The target, a deoxyribose-phosphate aldolase from Staphylococcaceae or a portion of it, has the sequence: MNFEKYIDHTLLKPESTRAQIDNIIEEAKNYHFKSICVNPTHVAYAHEKLADSDVLVCTVIGFPLGANTPEVKAFETTNAIDNGADEIDMVINIGALKDGRYDDVQKDIEAVVKAAQGKTVKVIIETTLLTGDEKVKACELSKAAQATFVKTSTGFAGGGATVADVKLMKETVG

The starting design, a 66-residue minibinder, has the sequence: MEVAAMFTAVLSDKDIKKVAKKLPEAEGKSDEEKLEVLKEIQELMESKGMKYNSKRGEIFTIYLPD

Predicted starting complex, target first:
């Protein structure tokens, strides 16, 4: 039974340096975290530095706005995996969701899931920007697109997880 | 399909170890029991002054155990 890792350790500041990436890598190894999450430009470096470790490399797609086209998100995904990413955190198209353009939202997620070729895909729904009904719909569309996780927040929109939102999301996805 | 919860905080080594010890306690539990573990973690994060893009720089995403 493998209970070692429940935490993704994230550094996504635009000004992040390799020295700062080294610090989060060392912390993740020392605490036995599941993964680190870094911007796409750092993926190959992080992959190289983690080659002797079980710590996974996660990166972000369409981040933080979710407003990139599905084709761009798919390309970002393929590029990240080619550079050594183990996990993908994409941001849902929030505007399309609010417009009720649900087929567009689902197809956007599907494009990333397909490009990920079996790697973990988390869909960030950005709960602080959504109503309760929109959170439910975002989770339903993510499940229909065969994503691996729904994730609460980017960290860039002024909020994070709440117990109420996690409960609602888990009830929705089953 | 599972849920990942994003938190930010400035955590000491001691606080990181508390979180790391608490998460295995949720393994194999009901969803309600898992949410109680998450509530304890959220309360710890809030007590440390949650800051998005803090100087520790780190967003912690927590995978709820199965």
């Amino acid at each position: 039974m493998n209970f070692e890792k429940y935490i993704d350790h994230t550094l996504l500041k635009p000004e992040s340096t390799r020295a700062q990436i080294d610090n989060i890598i060392e912390e993740a190894k020392n605490y036995h975290f599941k993964s680190i999450c870094v911007n796409p430009t750092h993926v190959a470096y992080a992959h190289e530095k983690l080659a002797d470790s079980d710590v996974l490399v996660c990166t972000v797609i369409g981040f933080p706005l979710g407003a990139n086209t599905p084709e761009v998100k798919a390309f970002e995904t393929t590029n990240a995996i080619d550079n050594g990413a183990d996990e993908i955190d994409m941001v849902i198209n929030i505007g399309a969701l609010k417009d009720g353009r649900y087929d567009d939202v689902q197809k956007d997620i599907e494009a990333v899931v397909k490009a990920a070729q079996g790697k973990t895909v988390k869909v960030i729904i950005e709960t602080t920007l959504l109503t309760g009904d929109e959170k439910v719909k975002a989770c339903e569309l993510s499940k229909a697109a065969q994503a691996t996780f729904v994730k609460t927040s980017t960290g860039f929109a002024g909020g994070g997880a709440t117990v109420a939102d996690v409960k609602l999301m888990k009830e929705t996805v089953g | 399909m599972e849920v990942a919860a994003m938190f930010t905080a400035v955590l000491s080594d001691k606080d990181i170890k508390k979180v790391a010890k608490k998460l295995p306690e949720a393994e194999g539990k009901s969803d309600e029991e898992k949410l109680e573990v998450l509530k304890e973690i959220q309360e710890l994060m809030e007590s440390k002054g949650m800051k998005y893009n803090s100087k520790r720089g780190e967003i912690f995403t927590i995978y709820l155990p199965d």

The site centres on two stretches of target backbone. The binder's first strand pairs with target Thr148 to Thr152, and its second with target Tyr6 to Thr10. Its first helix lies against target Tyr6, Ile7, Tyr31 and Phe33, and its second against target Val163, Val166 and Lys167. All structures and binding outcomes here come from computation, and none from experiment. Each mutant is made from, and compared with, the working design, meaning the best design up to that point.

For the binder in complex with the target, F7Y/N53W/E58L is predicted to be an affinity-reducing change. In the starting design, binder Phe7, Asn53 and Glu58 touch target Ala161, Phe156 and His9, respectively. The mutant cannot be placed reliably on the target, so the responsible substitution is unknown.

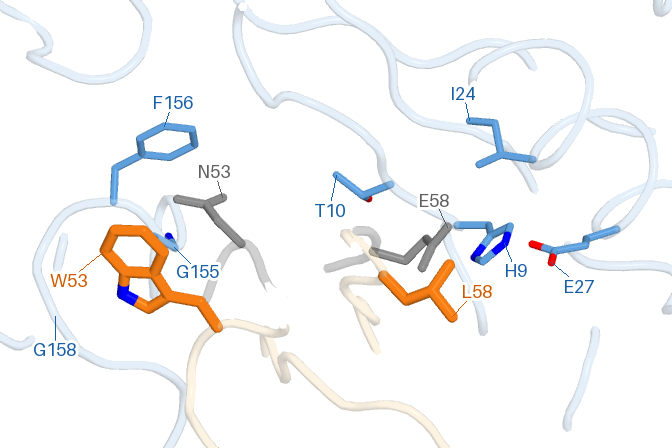
E58L and N53W near target His9, Glu27 and Phe156, with old side chains in gray, new ones in orange and target residues in blue. Throughout, dashed lines are the polar contacts of just the one model drawn; the discussion ignores those that don't recur across predictions.

Owing to L23M/R56L/F60M, the modelled complex weakens. Binder Leu23 and Phe60 share a largely hydrophobic patch formed by target Tyr6, Ile7, His9 and Phe33, while binder Arg56 has no consistent partner. Flexible methionines may fill this patch less well, although the mutant's position is too uncertain to tell.

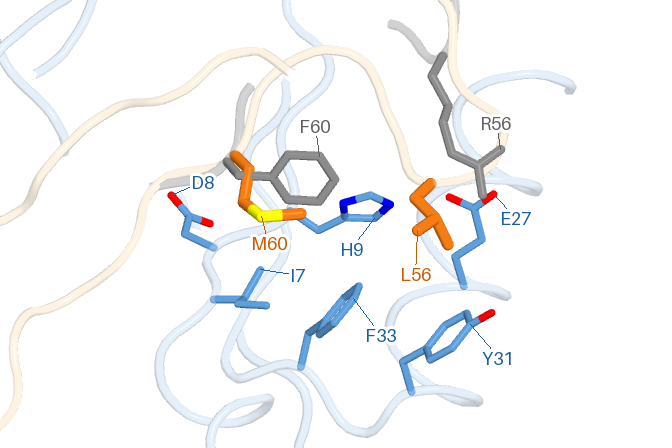
F60M and R56L with target Ile7, His9, Glu27 and Phe33.

The expectation is that L23D/I59L/Y63Q weakens binding. Binder Tyr63 ordinarily lies among target Tyr6, Asp8, Lys34 and Phe149 and hydrogen-bonds to target Glu87 and Lys122. No dependable arrangement emerges for the mutant. Losing that ring and placing a charge at the hydrophobic Leu23 position of the binder are both plausible costs.

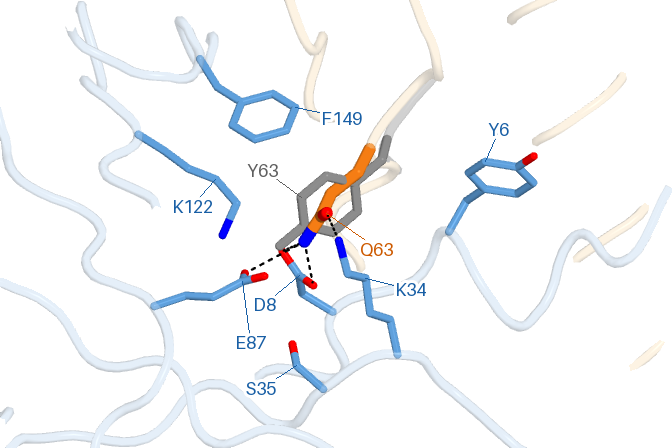
Y63Q among target Tyr6, Lys34, Glu87, Lys122 and Phe149.

E2W/D13F/T61D weakens predicted binding to the target. The substitutions remove side chains that form a salt bridge to target Lys170 and hydrogen bonds to target Tyr31 and Lys151, and the new contacts are unresolved. Because binder Thr61 also touches target Asp8, an aspartate there could introduce repulsion.

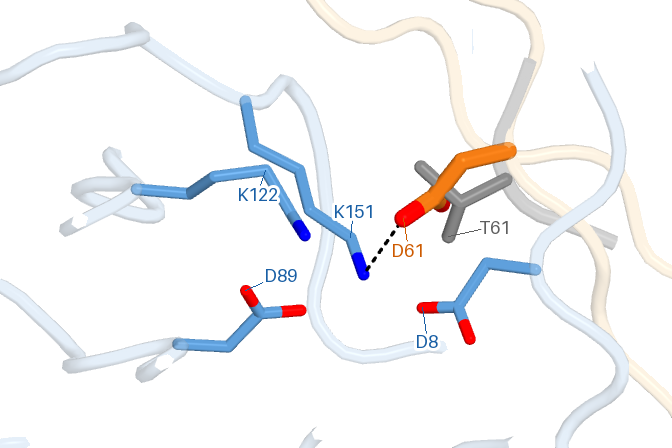
T61D beside target Asp8, Asp89, Lys122 and Lys151.

Grafting K17I/E58D/F60L onto the working design leaves its computed grip on the target about the same. Binder Ile17 meets target Tyr31 as the lysine does. Binder Asp58 gives up both the contact with target His9 and the unfavorable closeness to target Glu27, while binder Leu60 only grazes its patch and binder Asn53 leaves target Phe156. Reduced repulsion may offset the lost packing. The substitutions are not retained.

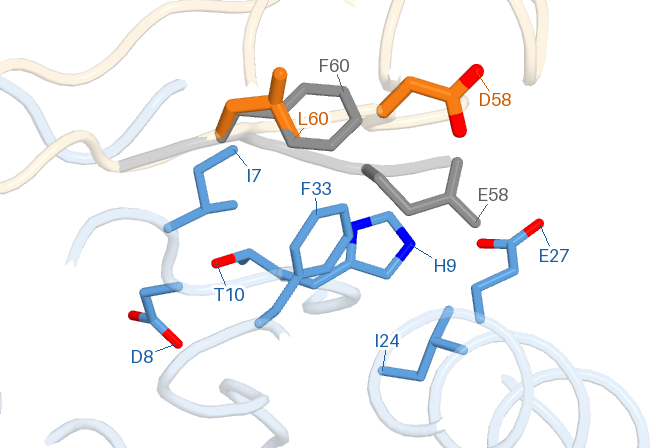
F60L and E58D near target Ile7, His9, Glu27 and Phe33.

Computationally, the binder carrying A4S/L38V binds less favorably than the working design. Binder Ala4 pairs with the backbone of target Val150 and Thr152, and binder Leu38 rests on target Val163 and Val166. The mutant has no well-defined placement, but serine's polarity or valine's shorter reach and poorer fit to a helix could contribute.

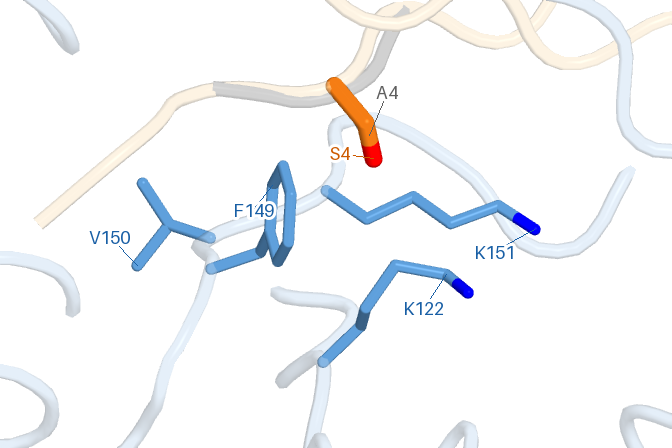
A4S with target Lys122, Phe149, Val150 and Lys151.

In the modelled complex, L23H/E32N/F60A is an affinity-reducing change. Binder Glu32 has no stable contact to lose, whereas binder Leu23 and Phe60 both cover target Ile7. Loss of hydrophobic surface is a reasonable inference, though no reliable structure of the mutant complex confirms it.

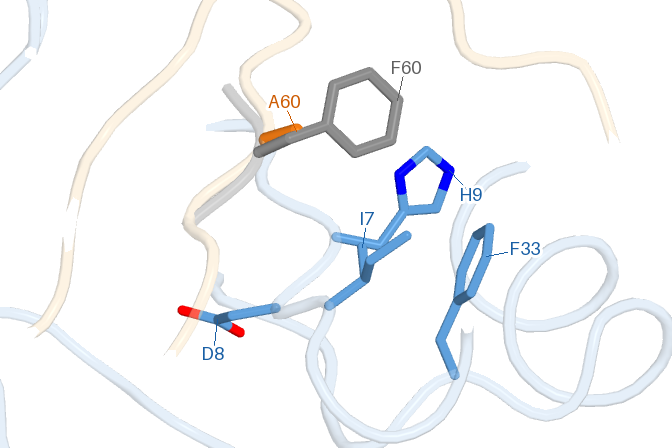
F60A facing target Ile7, Asp8, His9 and Phe33.

With F7I/D13I/I62Y, the complex is predicted to weaken. Beforehand, binder Phe7 touches target Ala161, binder Asp13 hydrogen-bonds to target Tyr31, and binder Ile62 just brushes target Tyr6. An isoleucine side chain cannot supply that hydrogen bond, but the mutant's geometry is uncertain and the three effects cannot be separated.

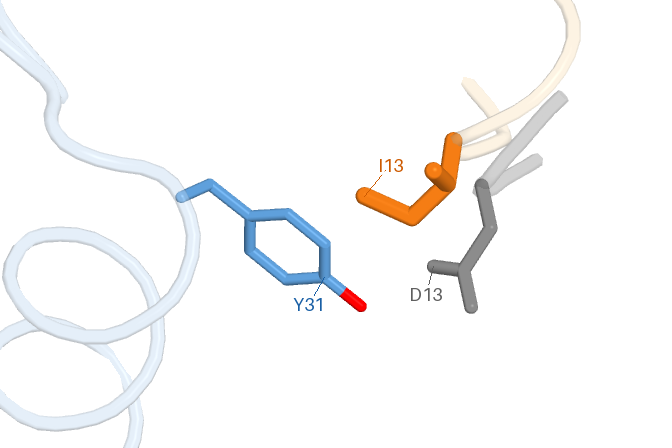
D13I next to target Tyr31.

The prediction is that E2R/F7W strengthens binding. Binder Trp7 keeps the contact with target Ala161 and adds a hydrogen bond to its backbone, which an indole can donate and a phenyl ring cannot. Binder Arg2 preserves the strand pairing but loses the salt bridge to target Lys170, which now meets binder Leu64. Elsewhere in the binder, Gln42 gains packing while Lys39, Asn53 and Glu58 lose it. Neither substitution is tested alone, and both enter the working design.

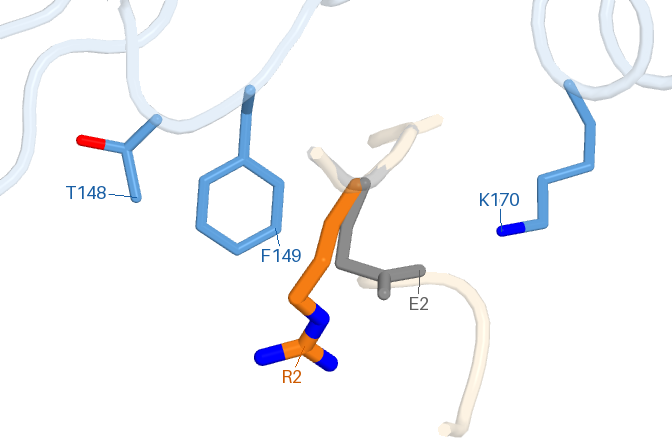
E2R with target Thr148, Phe149 and Lys170.

M6Q/I59Q/L64F strengthens computed binding to the target. Binder Gln6 retains the backbone bonds to target Thr152 and Ala161, although contact with target Gly155 lapses. Binder Gln59 still pairs with target Thr10 and now also hydrogen-bonds to the backbone of target Thr154. Binder Phe64 covers target Val166 as well as Lys170. An amide beside loop backbone and a larger ring against the helix may both help, and all three substitutions are carried forward.

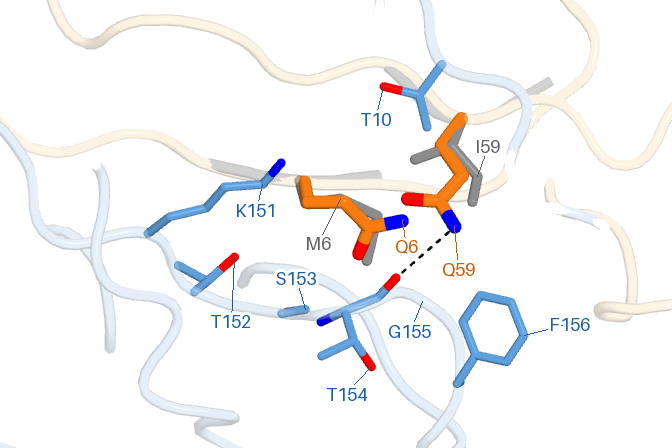
M6Q and I59Q near target Thr10, Lys151, Ser153 and Thr154.

Introducing R2L/L38A/Y63I into the working design greatly loosens its predicted grip. Alanine shortens the binder side chain that reaches target Val163 and Val166, and isoleucine lacks both the ring and the hydroxyl of binder Tyr63. Either loss could explain why no convincing complex is obtained, and a cost from replacing binder Arg2 beside target Phe149 is also possible.

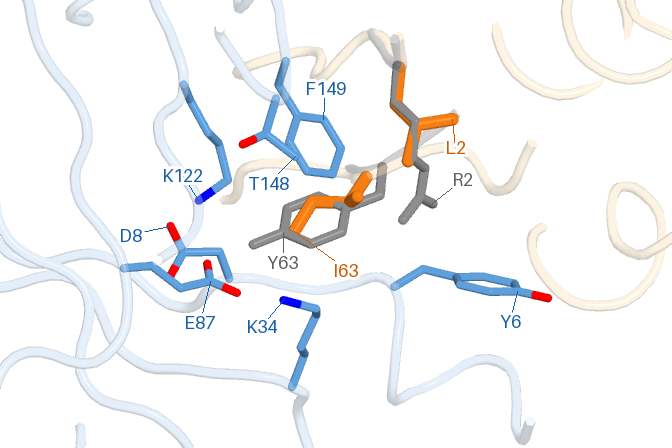
Y63I and R2L with target Tyr6, Glu87, Lys122, Thr148 and Phe149.

By computation, the Q6V/T8I/F64N mutant binds far less favorably than the working design. Its contacts cannot be assigned with confidence. Asparagine removes the aromatic surface facing target Val166 and Lys170, while the branched, nonpolar valine and isoleucine may be poorly suited to the target loop around Ser153 and Gly155.

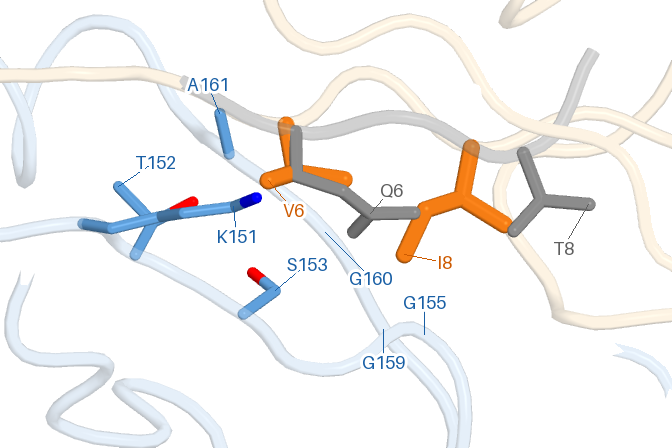
Q6V and T8I along target Lys151, Ser153, Gly155 and Ala161.

For the bound design, Q6N/R56N/G57A is predicted to be a strongly affinity-reducing change. Binder Asn6 keeps the glutamine's contacts and adds a hydrogen bond to the backbone of target Ser153. Binder Asn56 meets target Asn23, and binder Ala57 makes only glancing contacts. The binder's first helix, however, loses the hold of its Asp13 and Ile16 on target Tyr31 and gains contacts with target Phe3 and Ile7. This suggests a shift that outweighs the local gains, which do not themselves explain the result.

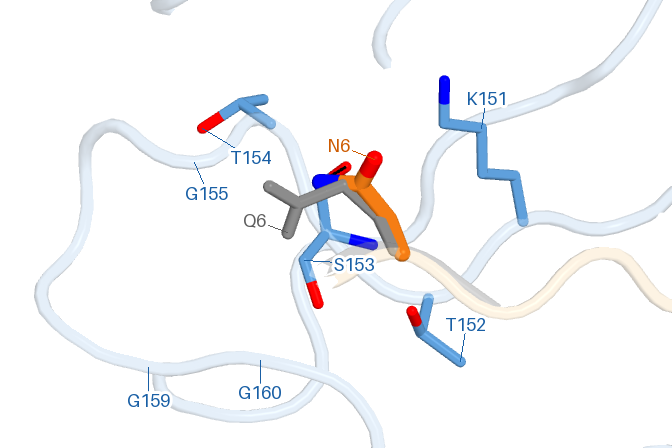
Q6N beside target Lys151, Thr152 and Ser153.

As a result of W7Y/Q42K, the computed complex weakens sharply. The mutant, which finds no settled position, lacks the indole that bonds to target Ala161 and the amide that bonds to the backbone of target Val163. That valine lies at the start of a helix, where a positive charge is generally unfavorable.

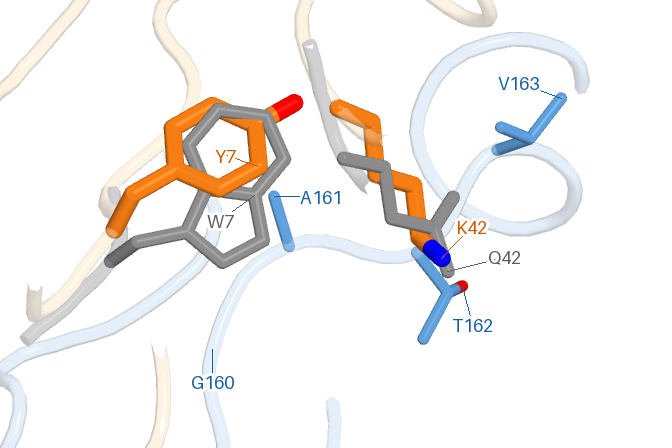
Q42K and W7Y near target Ala161, Thr162 and Val163.

Q42E/S54D/I62V is expected to strengthen binding. Binder Glu42 lies against target Thr162 and Val163, without the glutamine's hydrogen bond, and its negative charge may suit the start of that helix. Binder Asp54 keeps the backbone bond to target Lys13, while binder Val62 leaves target Ile7 and only skims target Tyr6. Binder Glu27 gains packing against target Tyr6, and binder Tyr63 loses its hydrogen bond to target Lys122. These mixed changes do not clearly account for the gain. All three substitutions join the working design.

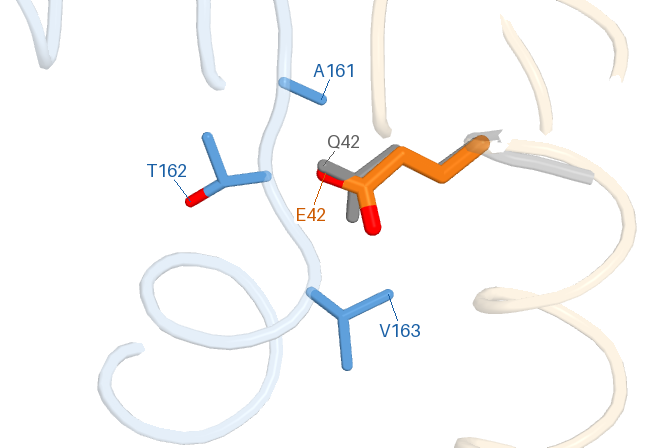
Q42E with target Ala161, Thr162 and Val163.

A4Q/E27H/F60N greatly weakens modelled binding to the target. Binder Ala4 sits against target Phe149 and Lys151, where glutamine may not fit. The other substitutions replace the binder carboxylate bonded to target Tyr6 and the ring resting on target His9 and Phe33. Without a trustworthy model of this complex, all three remain possible causes.

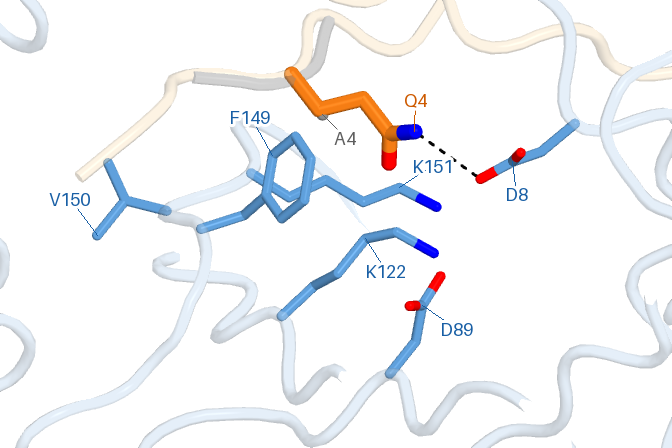
A4Q among target Asp8, Lys122, Phe149 and Lys151.

Adding D13S/E58V to the working design loosens its predicted grip on the target. Binder Ser13 still hydrogen-bonds to target Tyr31 but no longer lies against it. Binder Val58 trades the like-charge approach to target Glu27 for contact with target His9, and binder Glu42 gains a bond to the backbone of target Val163. Several of these changes look favorable, so the contacts explain the outcome poorly.

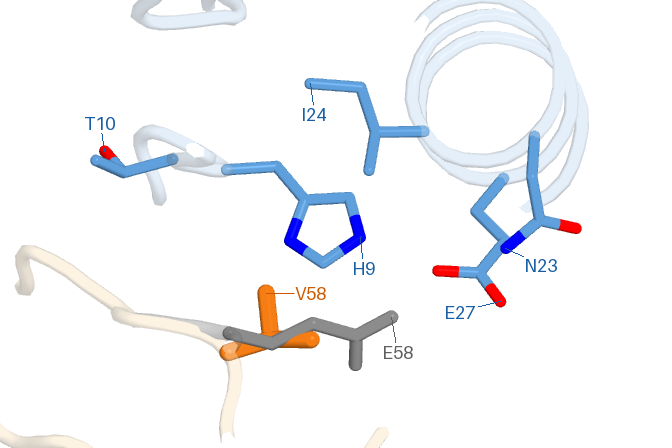
E58V near target His9, Ile24 and Glu27.

Computationally, the binder carrying E36K/E58V compares unfavorably with the working design. Binder position 36 has no persistent target contact before or after, and binder Val58 again meets target His9. Binder Tyr63 regains its bond to target Lys122, while binder Glu27 loses packing against target Tyr6. Sharing E58V with the preceding mutant suggests a cost for valine here, but does not isolate it.

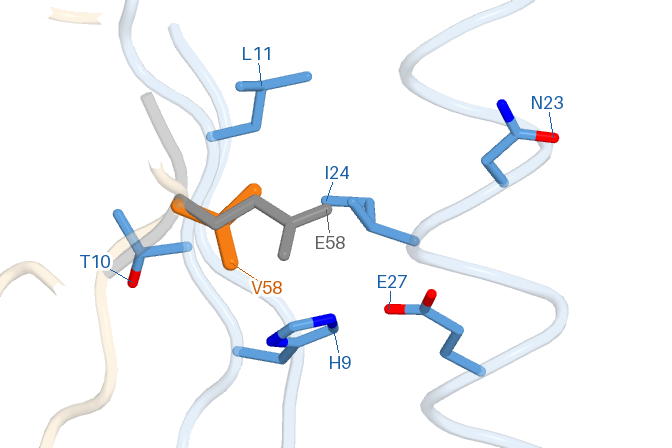
E58V with target His9, Thr10, Leu11 and Glu27.

The best design overall carries E2R, M6Q, F7W, Q42E, S54D, I59Q, I62V and L64F. It is predicted to bind far better than the starting design, and its interface is modelled with confidence.

Its sequence is: MRVAAQWTAVLSDKDIKKVAKKLPEAEGKSDEEKLEVLKEIEELMESKGMKYNDKRGEQFTVYFPD

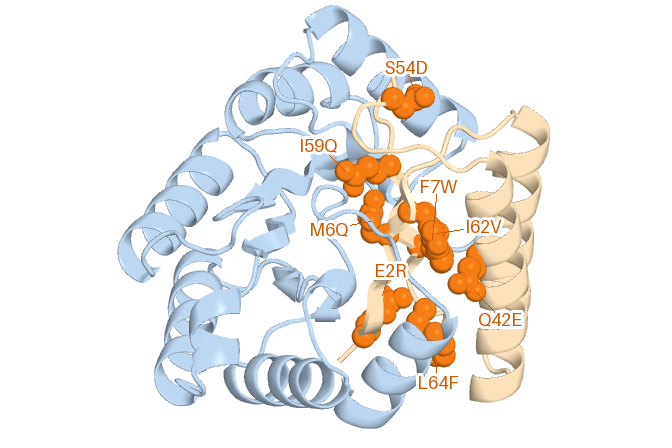
The whole final complex, with the target in pale blue, the binder in pale orange and side chains that differ from the start as orange spheres.

The predictions favor a binder that pairs two strands with the target backbone, through binder positions 2, 4 and 6 and positions 59, 61 and 63. On these binder strands they favor a small Ala4, an uncharged Thr61 between target Asp8 and Lys151, and an aromatic Tyr63. Binder Trp7 and Gln59 add side-chain hydrogen bonds to target loop backbone, and a long, unbranched side chain such as glutamine appears to suit position 6.

Around the strands, the favored binder places hydrophobic Ile16, Leu23 and Phe60 over the region of target Ile7 and Phe33, and Leu35, Leu38 and Phe64 along the target helix from Val163 to Lys170. It holds target Tyr31 with its Asp13 and presents its Glu42 to target Thr162 and Val163.

The predictions argue against polar or larger residues at binder position 4, polar ones at 23, shorter ones at 6 or 38, lysine at 42, hydrophobic ones at 58, small or polar ones at 60, aspartate at 61 and loss of the ring at 63. Because every mutant combines substitutions, each of these preferences is an inference from grouped changes.